Target, the MmcQ/YjbR family DNA-binding protein from Rhodococcus: MAHPVRFDDDDALLRRVRELALGFPGAAEKVSHGRPQFFTTKTFAVYGATVKGDHHSSRWARSLQFLPDPDEHDALVGDTRFFVPAYWGPAGWLGLDLTVAEPDWDEVRELIDMSYRRTATRRLVAELDARS

Starting nanobody, numbered sequentially like the target: QVQLVESGGGLVQAEGSLRLSCLVSGDTSSHLKLGWYRQAPGKQREFVARIISERTPLYADSVRGRFTISKDNSKKTLYLQMGSLQPEDTAVYYCRLPLLGPYWGQGTQVTVSS

Computed backbone of the complex, before any changes:
């Protein structure tokens, strides 16, 4: 059974996230559980997040989910723009609410980059490093 | 190749201040993403701070409010202003460049006496 779509394809924040995420080597997009997911062999970013304990809430519909380095996880949660999402949170993923303030798109790119490096193959990471 | 050179460490009394510097030299682009880590004797290395863009610092809970990270792109230098230092802050401090692999500087010793 397909999940209902939980995003607006004309969402300007989604378009910016998509542009950044698809710029990474080997990146592709799919819709999974009603949300855009960006992946190579593994998912490295998701647009939108489910509120823990209130699955009908749209509070974090315009957010970026990513996998941080473990040694930075608690420091990130200390910033109120970040949250622990349902489902992905137990695996160490965090979300950034893109609606709290004007997004710093250099920051967003760096968060995606960090998650990408944690999930992509060594070959793809080497390709990313070669671009700099 | 990239070199990271830390400086500014030393001996200071509790409640004192120090400013650490990390000069990035060699074959680099401007706008490097840098952070600070520290390692006390007999302990594992721990995260201290990093800066994502000039407006978005991140701090470990143990230093938030006491330390300030900043960078000066024209000087290719990362700074860590450390205030209200306590003996527990005694460690070798390293700057790190995580986006270009596991580059570490040589470290600078900070010793906080009671």
């Amino acid at each position: 059974m397909a999940h209902p779509v939980r995003f607006d394809d004309d969402d300007a924040l989604l378009r910016r996230v998509r542009e950044l995420a698809l710029g990474f080597p080997g990146a592709a997009e799919k819709v999974s559980h009603g949300r855009p997911q960006f992946f190579t062999t593994k998912t490295f970013a998701v647009y939108g997040a489910t509120v823990k304990g209130d699955h009908h809430s749209s509070r974090w519909a315009r957010s970026l989910q990513f996998l941080p380095d473990p040694d930075e996880h608690d420091a990130l949660v200390g910033d109120t723009r970040f949250f622990v999402p349902a489902y992905w949170g137990p695996a160490g993923w965090l979300g950034l609410d893109l609606t709290v303030a004007e997004p710093d798109w250099d920051e967003v790119r760096e968060l995606i980059d960090m998650s990408y490096r944690r999930t992509a193959t060594r070959r793809l990471v080497a390709e990313l490093d070669a671009r700099s | 190749q990239v070199q990271l050179v830390e400086s500014g460490g030393g001996l200071v009394q509790a409640e004192g201040s120090l400013r650490l510097s990390c000069l990035v030299s060699g074959d680099t682009s401007s706008h490097l993403k840098l952070g600070w880590y520290r390692q006390a004797p007999g302990k594992q290395r721990e995260f201290v701070a990093r800066i994502i863009s000039e407006r978005t610092p991140l701090y470990a809970d143990s230093v938030r409010g006491r330390f300030t990270i900043s960078k000066d792109n024209s000087k290719k230098t990362l700074y860590l202003q450390m205030g209200s230092l306590q003996p527990e802050d005694t460690a070798v401090y390293y700057c790190r460049l995580p986006l270009l692999g596991p580059y570490w500087g040589q470290g600078t010793q900070v010793t906080v006496s009671s």

All structures and binding outcomes here are computed predictions, not measurements.

## Variant 1

Q: Binder Leu58, in CDR2, rests against target Glu72, Ala75 and Leu76. After Leu58→Pro, how well does the nanobody bind?

A: Far less well, the prediction says. No reliable pose emerges. Proline probably sacrifices leucine's packing and may distort the backbone.

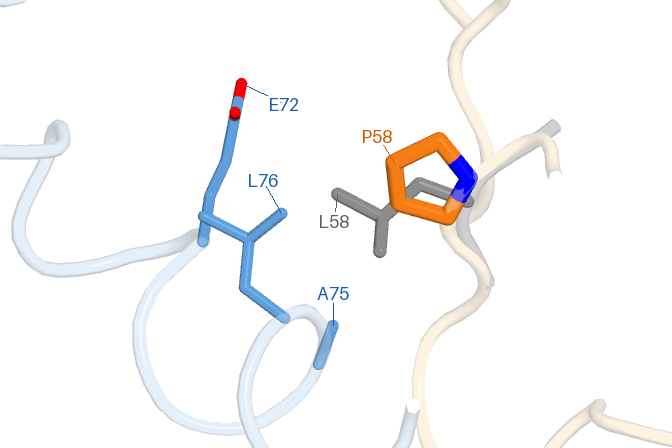
Leu58→Pro overlaid on the earlier pose by target Glu72, Ala75 and Leu76 (old side chain gray, new orange, target blue). The close-ups each come from a single predicted structure, whose polar contacts are dashed; the text counts only contacts that most of the models share.

## Variant 2

Q: In CDR2, Ile52 touches target Asp106, Glu107 and Glu110, while Thr56 hydrogen-bonds to target Asp104 and touches Glu107. Any benefit from Ile52→Leu/Thr56→Ser?

A: No predicted benefit or harm, so the starting design remains the current lead. Leu52 keeps only Glu110, while Ser56 preserves both contacts, presumably helped by retaining a hydroxyl.

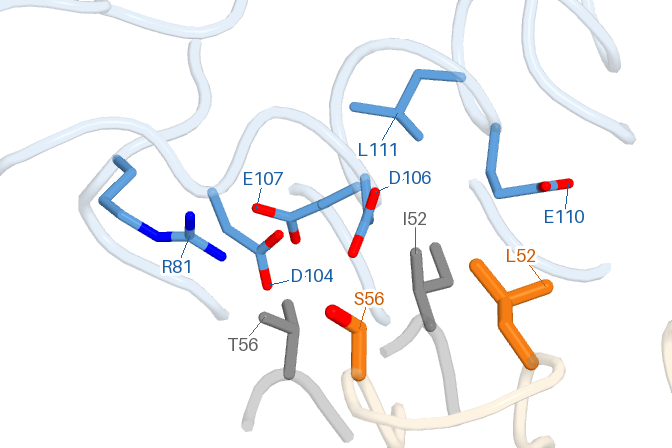
Ile52→Leu/Thr56→Ser near target Asp104, Asp106, Glu107 and Glu110.

## Variant 3

Q: Binder Ser53 grazes target Asp106, and Leu58 covers the target's Ala75 patch. Should Ser53→Trp/Leu58→Trp be avoided?

A: Yes, predicted binding drops sharply, with no dependable pose. Either bulky ring could crowd the interface.

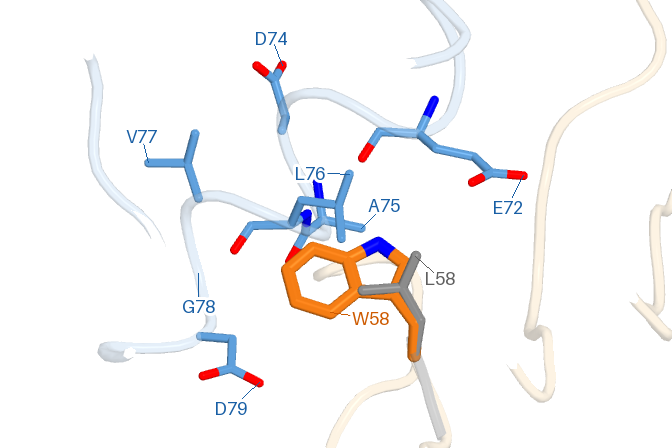
Leu58→Trp overlaid on the earlier pose by target Glu72, Ala75 and Leu76.

## Variant 4

Q: In CDR2, Arg50 forms a salt bridge with target Glu72, and Ser53 lies by target Asp106. How is binding affected by Arg50→Leu/Ser53→Phe?

A: Very negatively in the model, which finds no convincing pose. Losing a positive charge against this acidic surface is a plausible cause, though Phe53 may contribute.

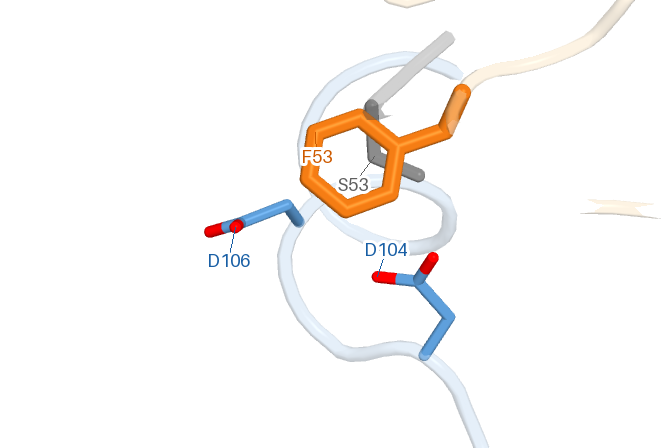
Ser53→Phe near target Asp104 and Asp106.

## Variant 5

Q: Binder Ile52 lies against target Asp106, Glu107 and Glu110. Does the Ile52→His variant hold on more tightly?

A: Seemingly not; its predicted grip loosens greatly, and its placement is uncertain. A flat, polar ring may fit these side chains' carbon stems less well than isoleucine or leucine.

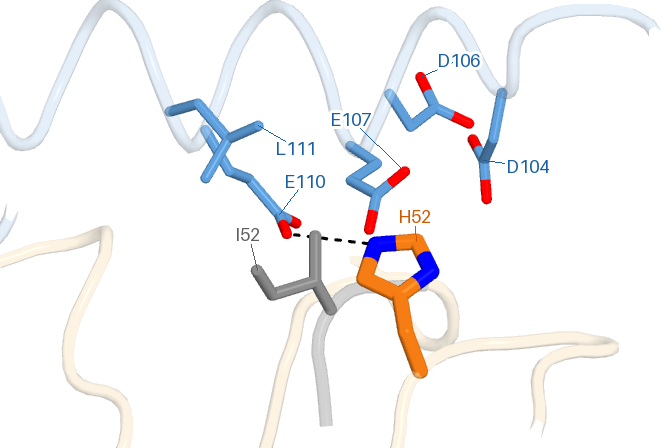
Ile52→His near target Asp106, Glu107 and Glu110.

## Variant 6

Q: Leu32 in CDR1 has no stable contact, and Leu100 in CDR3 brushes target Ser132. After Leu32→Arg/Leu100→Val, how well does the nanobody bind?

A: Better, by prediction, and this becomes the current lead. Arg32 forms a salt bridge with target Asp106, while Val100 has no steady partner. Binder Ser30 gains a hydrogen bond to target Ser132. Charge pairing may help, but neither substitution is tested alone.

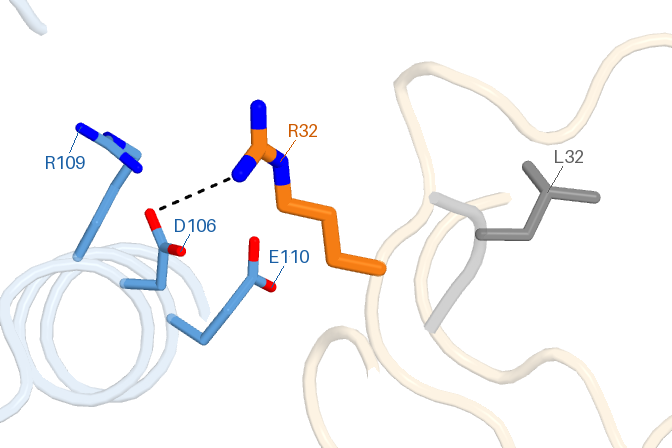
Leu32→Arg near target Asp106, Arg109 and Glu110.

## Variant 7

Q: Leu99 in CDR3 now only skims target Glu110, Asp113 and Arg117. Any binding benefit from Leu99→Arg?

A: Yes, a predicted benefit, and Arg99 is carried forward. It lies against target Arg117 despite their like charges, so the contacts do not readily explain the gain.

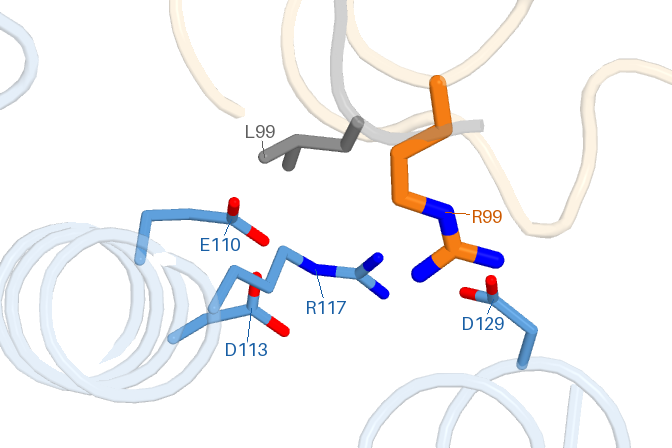
Leu99→Arg near target Glu110, Asp113, Arg117 and Asp129.

## Variant 8

Q: Binder Ser53 now hydrogen-bonds to target Asp106, as Thr56 does to target Asp104. Should Ser53→Lys/Thr56→Arg be avoided?

A: Yes, modelled binding drops. Arg56 forms a salt bridge with Asp104, but Lys53 finds no partner, and binder Ile52 leaves target Asp106 and Glu107. Long side chains may disrupt the close fit despite their suitable charge.

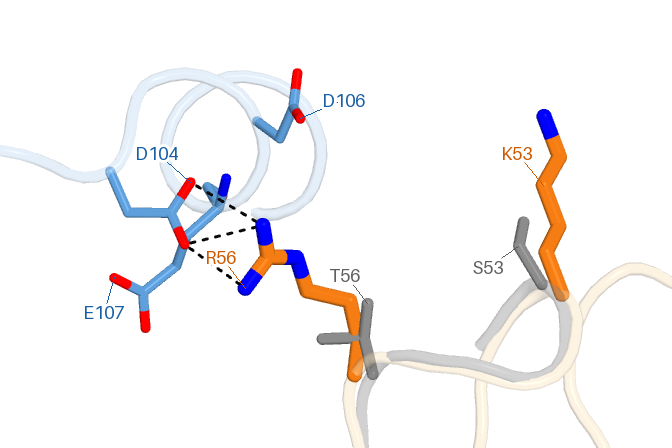
Ser53→Lys/Thr56→Arg near target Asp104, Asp106 and Glu107, with the old binder overlaid on the new pose.

## Variant 9

Q: In CDR2, Ser53 bonds to target Asp106, and Tyr59 grazes target Ala75. How is binding affected by Ser53→Pro/Tyr59→Asp?

A: Very negatively, as computed, leaving no trustworthy pose. Proline removes a hydroxyl and may strain the loop, while Asp59 could be repelled by the acidic surface.

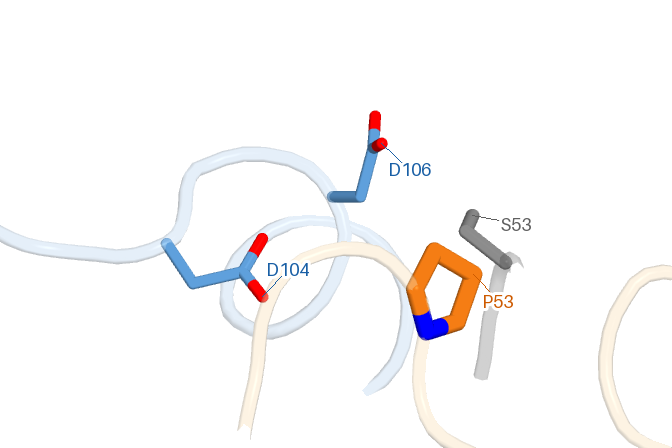
Ser53→Pro overlaid on the earlier pose by target Asp104 and Asp106.

## Variant 10

Q: Binder Arg32 now pairs with target Glu110 and touches like-charged Arg109, while binder Arg50 pairs with target Glu72. Does Arg32→Asn/Arg50→Val tighten the hold?

A: Seemingly not; the predicted grip loosens. In a shifted pose, Asn32 makes a backbone hydrogen bond with Glu110, and Val50 hardly reaches Glu72. The lost salt bridges probably outweigh the new contacts.

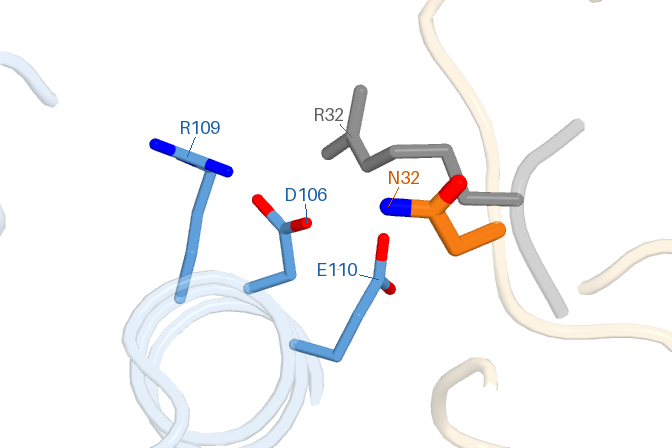
Arg32→Asn near target Asp106, Arg109 and Glu110.

## Variant 11

Q: Binder Ser53 and Thr56 hydrogen-bond to target Asp106 and Asp104, respectively. After Ser53→Ile/Thr56→Ser, how well does the nanobody bind?

A: Less well, the model suggests. Ser56 keeps its contacts, whereas Ile53 touches Asp106 without a hydrogen bond. Position 53 is the likelier cause, since Ser56 was tolerated in variant 2.

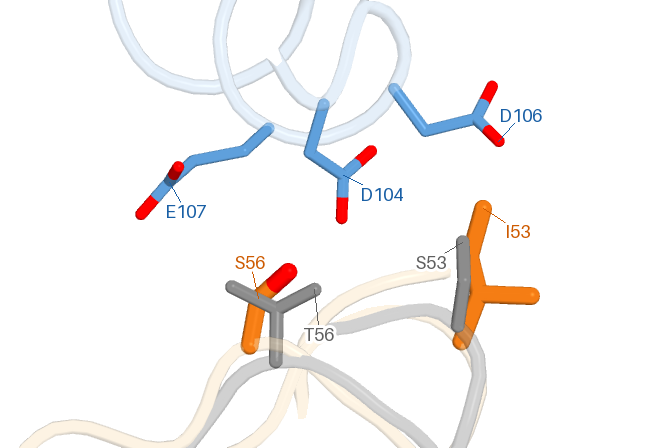
Ser53→Ile/Thr56→Ser near target Asp104, Asp106 and Glu107.

## Variant 12

Q: Binder Tyr59 brushes target Ala75, and Gly101 in CDR3 has no lasting contact. Any benefit from Tyr59→Leu/Gly101→Asp?

A: Yes, a predicted benefit, making this the current lead. Leu59 still only brushes Ala75, but Asp101 forms a salt bridge with target Arg122. The pose shifts, and binder Lys33 trades target Glu72 for Glu110 and Asp113. These pairings plausibly explain the gain, though the substitutions' effects cannot be separated.

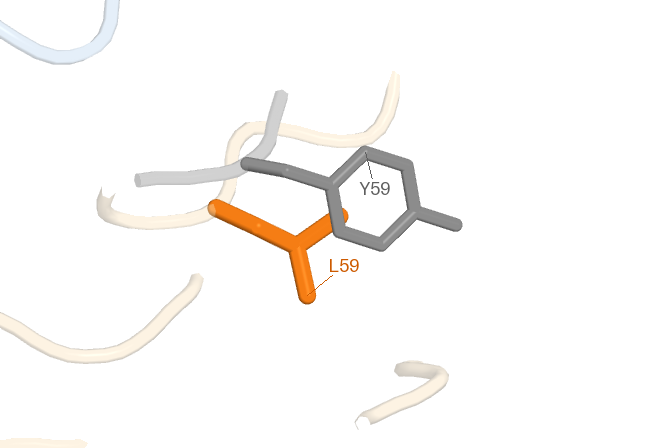
Tyr59→Leu, with no target residue close enough to draw.

## Variant 13

Q: Ser29 in CDR1 just reaches target Ser132. Should Ser29→Leu be avoided?

A: Yes, predicted binding falls steeply. Leu29 has no stable contact, and binder Lys33 switches from target Glu110 and Asp113 to Asp69 and Glu72. Binder Arg50 also loses its bridge to Glu110, so the harm may be indirect.

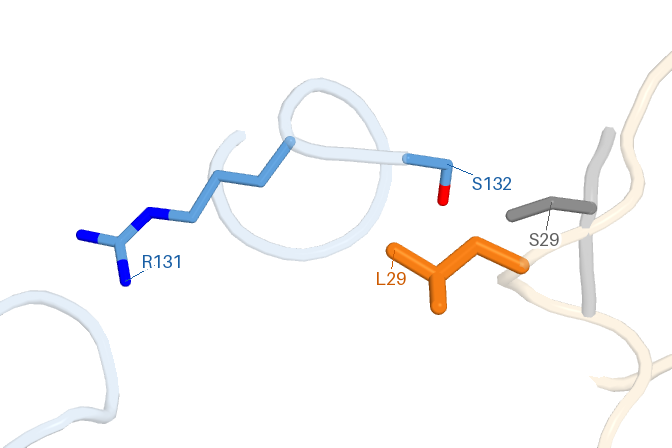
Ser29→Leu near target Arg131 and Ser132, with the old binder overlaid on the new pose.

## Variant 14

Q: In CDR1, Ser29 skims target Ser132, and Lys33 bridges target Glu110 and Asp113. How is binding affected by Ser29→Leu/Lys33→Pro?

A: Negatively, by prediction. Leu29 lacks a partner, and Pro33 touches Glu110 but cannot form salt bridges, a likely cost. The contacts leave unexplained why the drop is milder than with Leu29 alone.

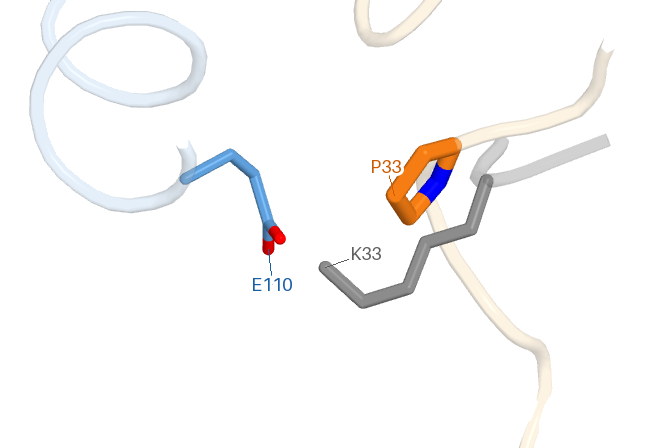
Lys33→Pro near target Glu110, with the old binder overlaid on the new pose.

## Variant 15

Q: Binder Lys33 pairs with target Glu110 and Asp113, while Pro57 in CDR2 has no steady partner. Does the Lys33→Pro/Pro57→Ser variant hold on more tightly?

A: Seemingly not; its modelled grip loosens. Pro33 scarcely meets Glu110, and Ser57 adds no contact. CDR3 also loses packing against target Ala126 and Asp129, perhaps because lysine no longer steadies the interface.

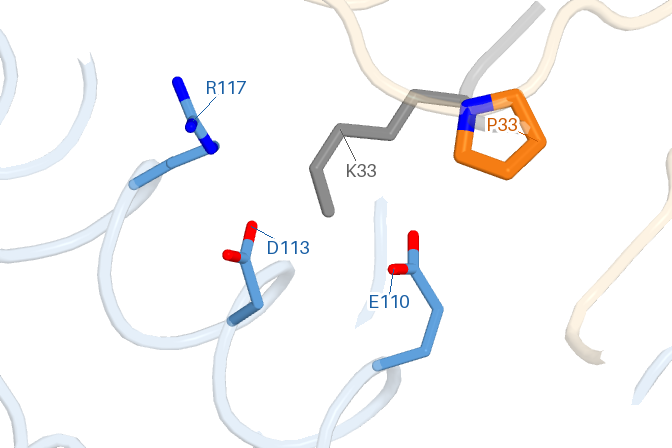
Lys33→Pro near target Glu110, Asp113 and Arg117.

## Variant 16

Q: Binder Lys33 holds target Glu110 and Asp113, while its neighbor Leu34 makes no stable contact. After Lys33→Pro/Leu34→Ile, how well does the nanobody bind?

A: It is expected to bind less well. Pro33 touches Glu110, and Ile34 remains unengaged. The pose shifts and binder Arg50 loses its bridge to Glu110, probably compounding the loss of lysine.

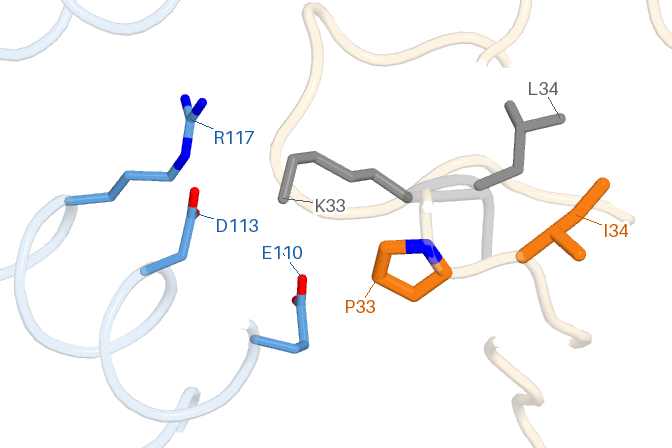
Lys33→Pro/Leu34→Ile near target Glu110, Asp113 and Arg117.

## Variant 17

Q: Binder Lys33 bridges the same acidic pair, and Pro98 in CDR3 grazes target Arg117. Any benefit from Lys33→Pro/Pro98→Val?

A: None; it is a predicted liability. Pro33 only brushes target Glu110, and Val98 has no lasting contact. Every Pro33 variant fares worse, which implicates that substitution, although it is never tested alone.

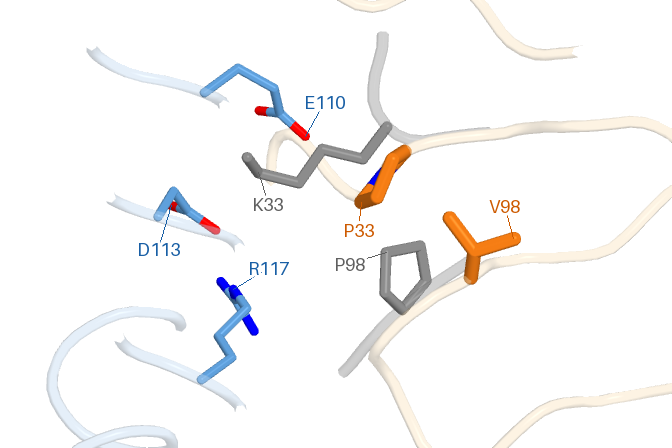
Lys33→Pro/Pro98→Val near target Glu110, Asp113 and Arg117.

## What this target wants

The best design is variant 12, carrying Leu32→Arg/Tyr59→Leu/Leu99→Arg/Leu100→Val/Gly101→Asp. It is predicted to bind far better than the start, with a confidently modelled interface.

Final sequence: QVQLVESGGGLVQAEGSLRLSCLVSGDTSSHRKLGWYRQAPGKQREFVARIISERTPLLADSVRGRFTISKDNSKKTLYLQMGSLQPEDTAVYYCRLPRVDPYWGQGTQVTVSS

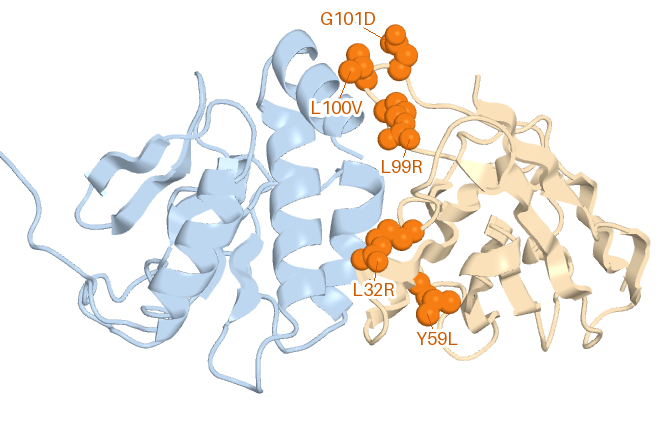
The final complex, with the target pale blue, the binder pale orange and substituted side chains as orange spheres.

The predictions favor well-placed positive charges against this largely acidic site. Binder Lys33 pairs with target Glu110 and Asp113, Arg50 with target Glu72 and Glu110, Arg55 with target Asp104, and Arg99 with target Asp129. The binder's negative Asp101 complements target Arg122.

They also favor medium-sized aliphatic side chains: binder Ile52 against target Glu107 and Glu110, Leu58 against target Glu72, Ala75 and Leu76, and Val100 against target Arg122, Val125 and Ala126. Framework Tyr37 and Phe47 add aromatic packing around target Asp71. Small hydroxyl side chains suit binder positions 53 and 56, which both end up hydrogen-bonded to target Asp104.

In the binder, the predictions argue against Leu29, His52 and Pro58 and, from combined substitutions only, against Pro33, Trp58, losing Arg50, or placing bulk or proline at position 53.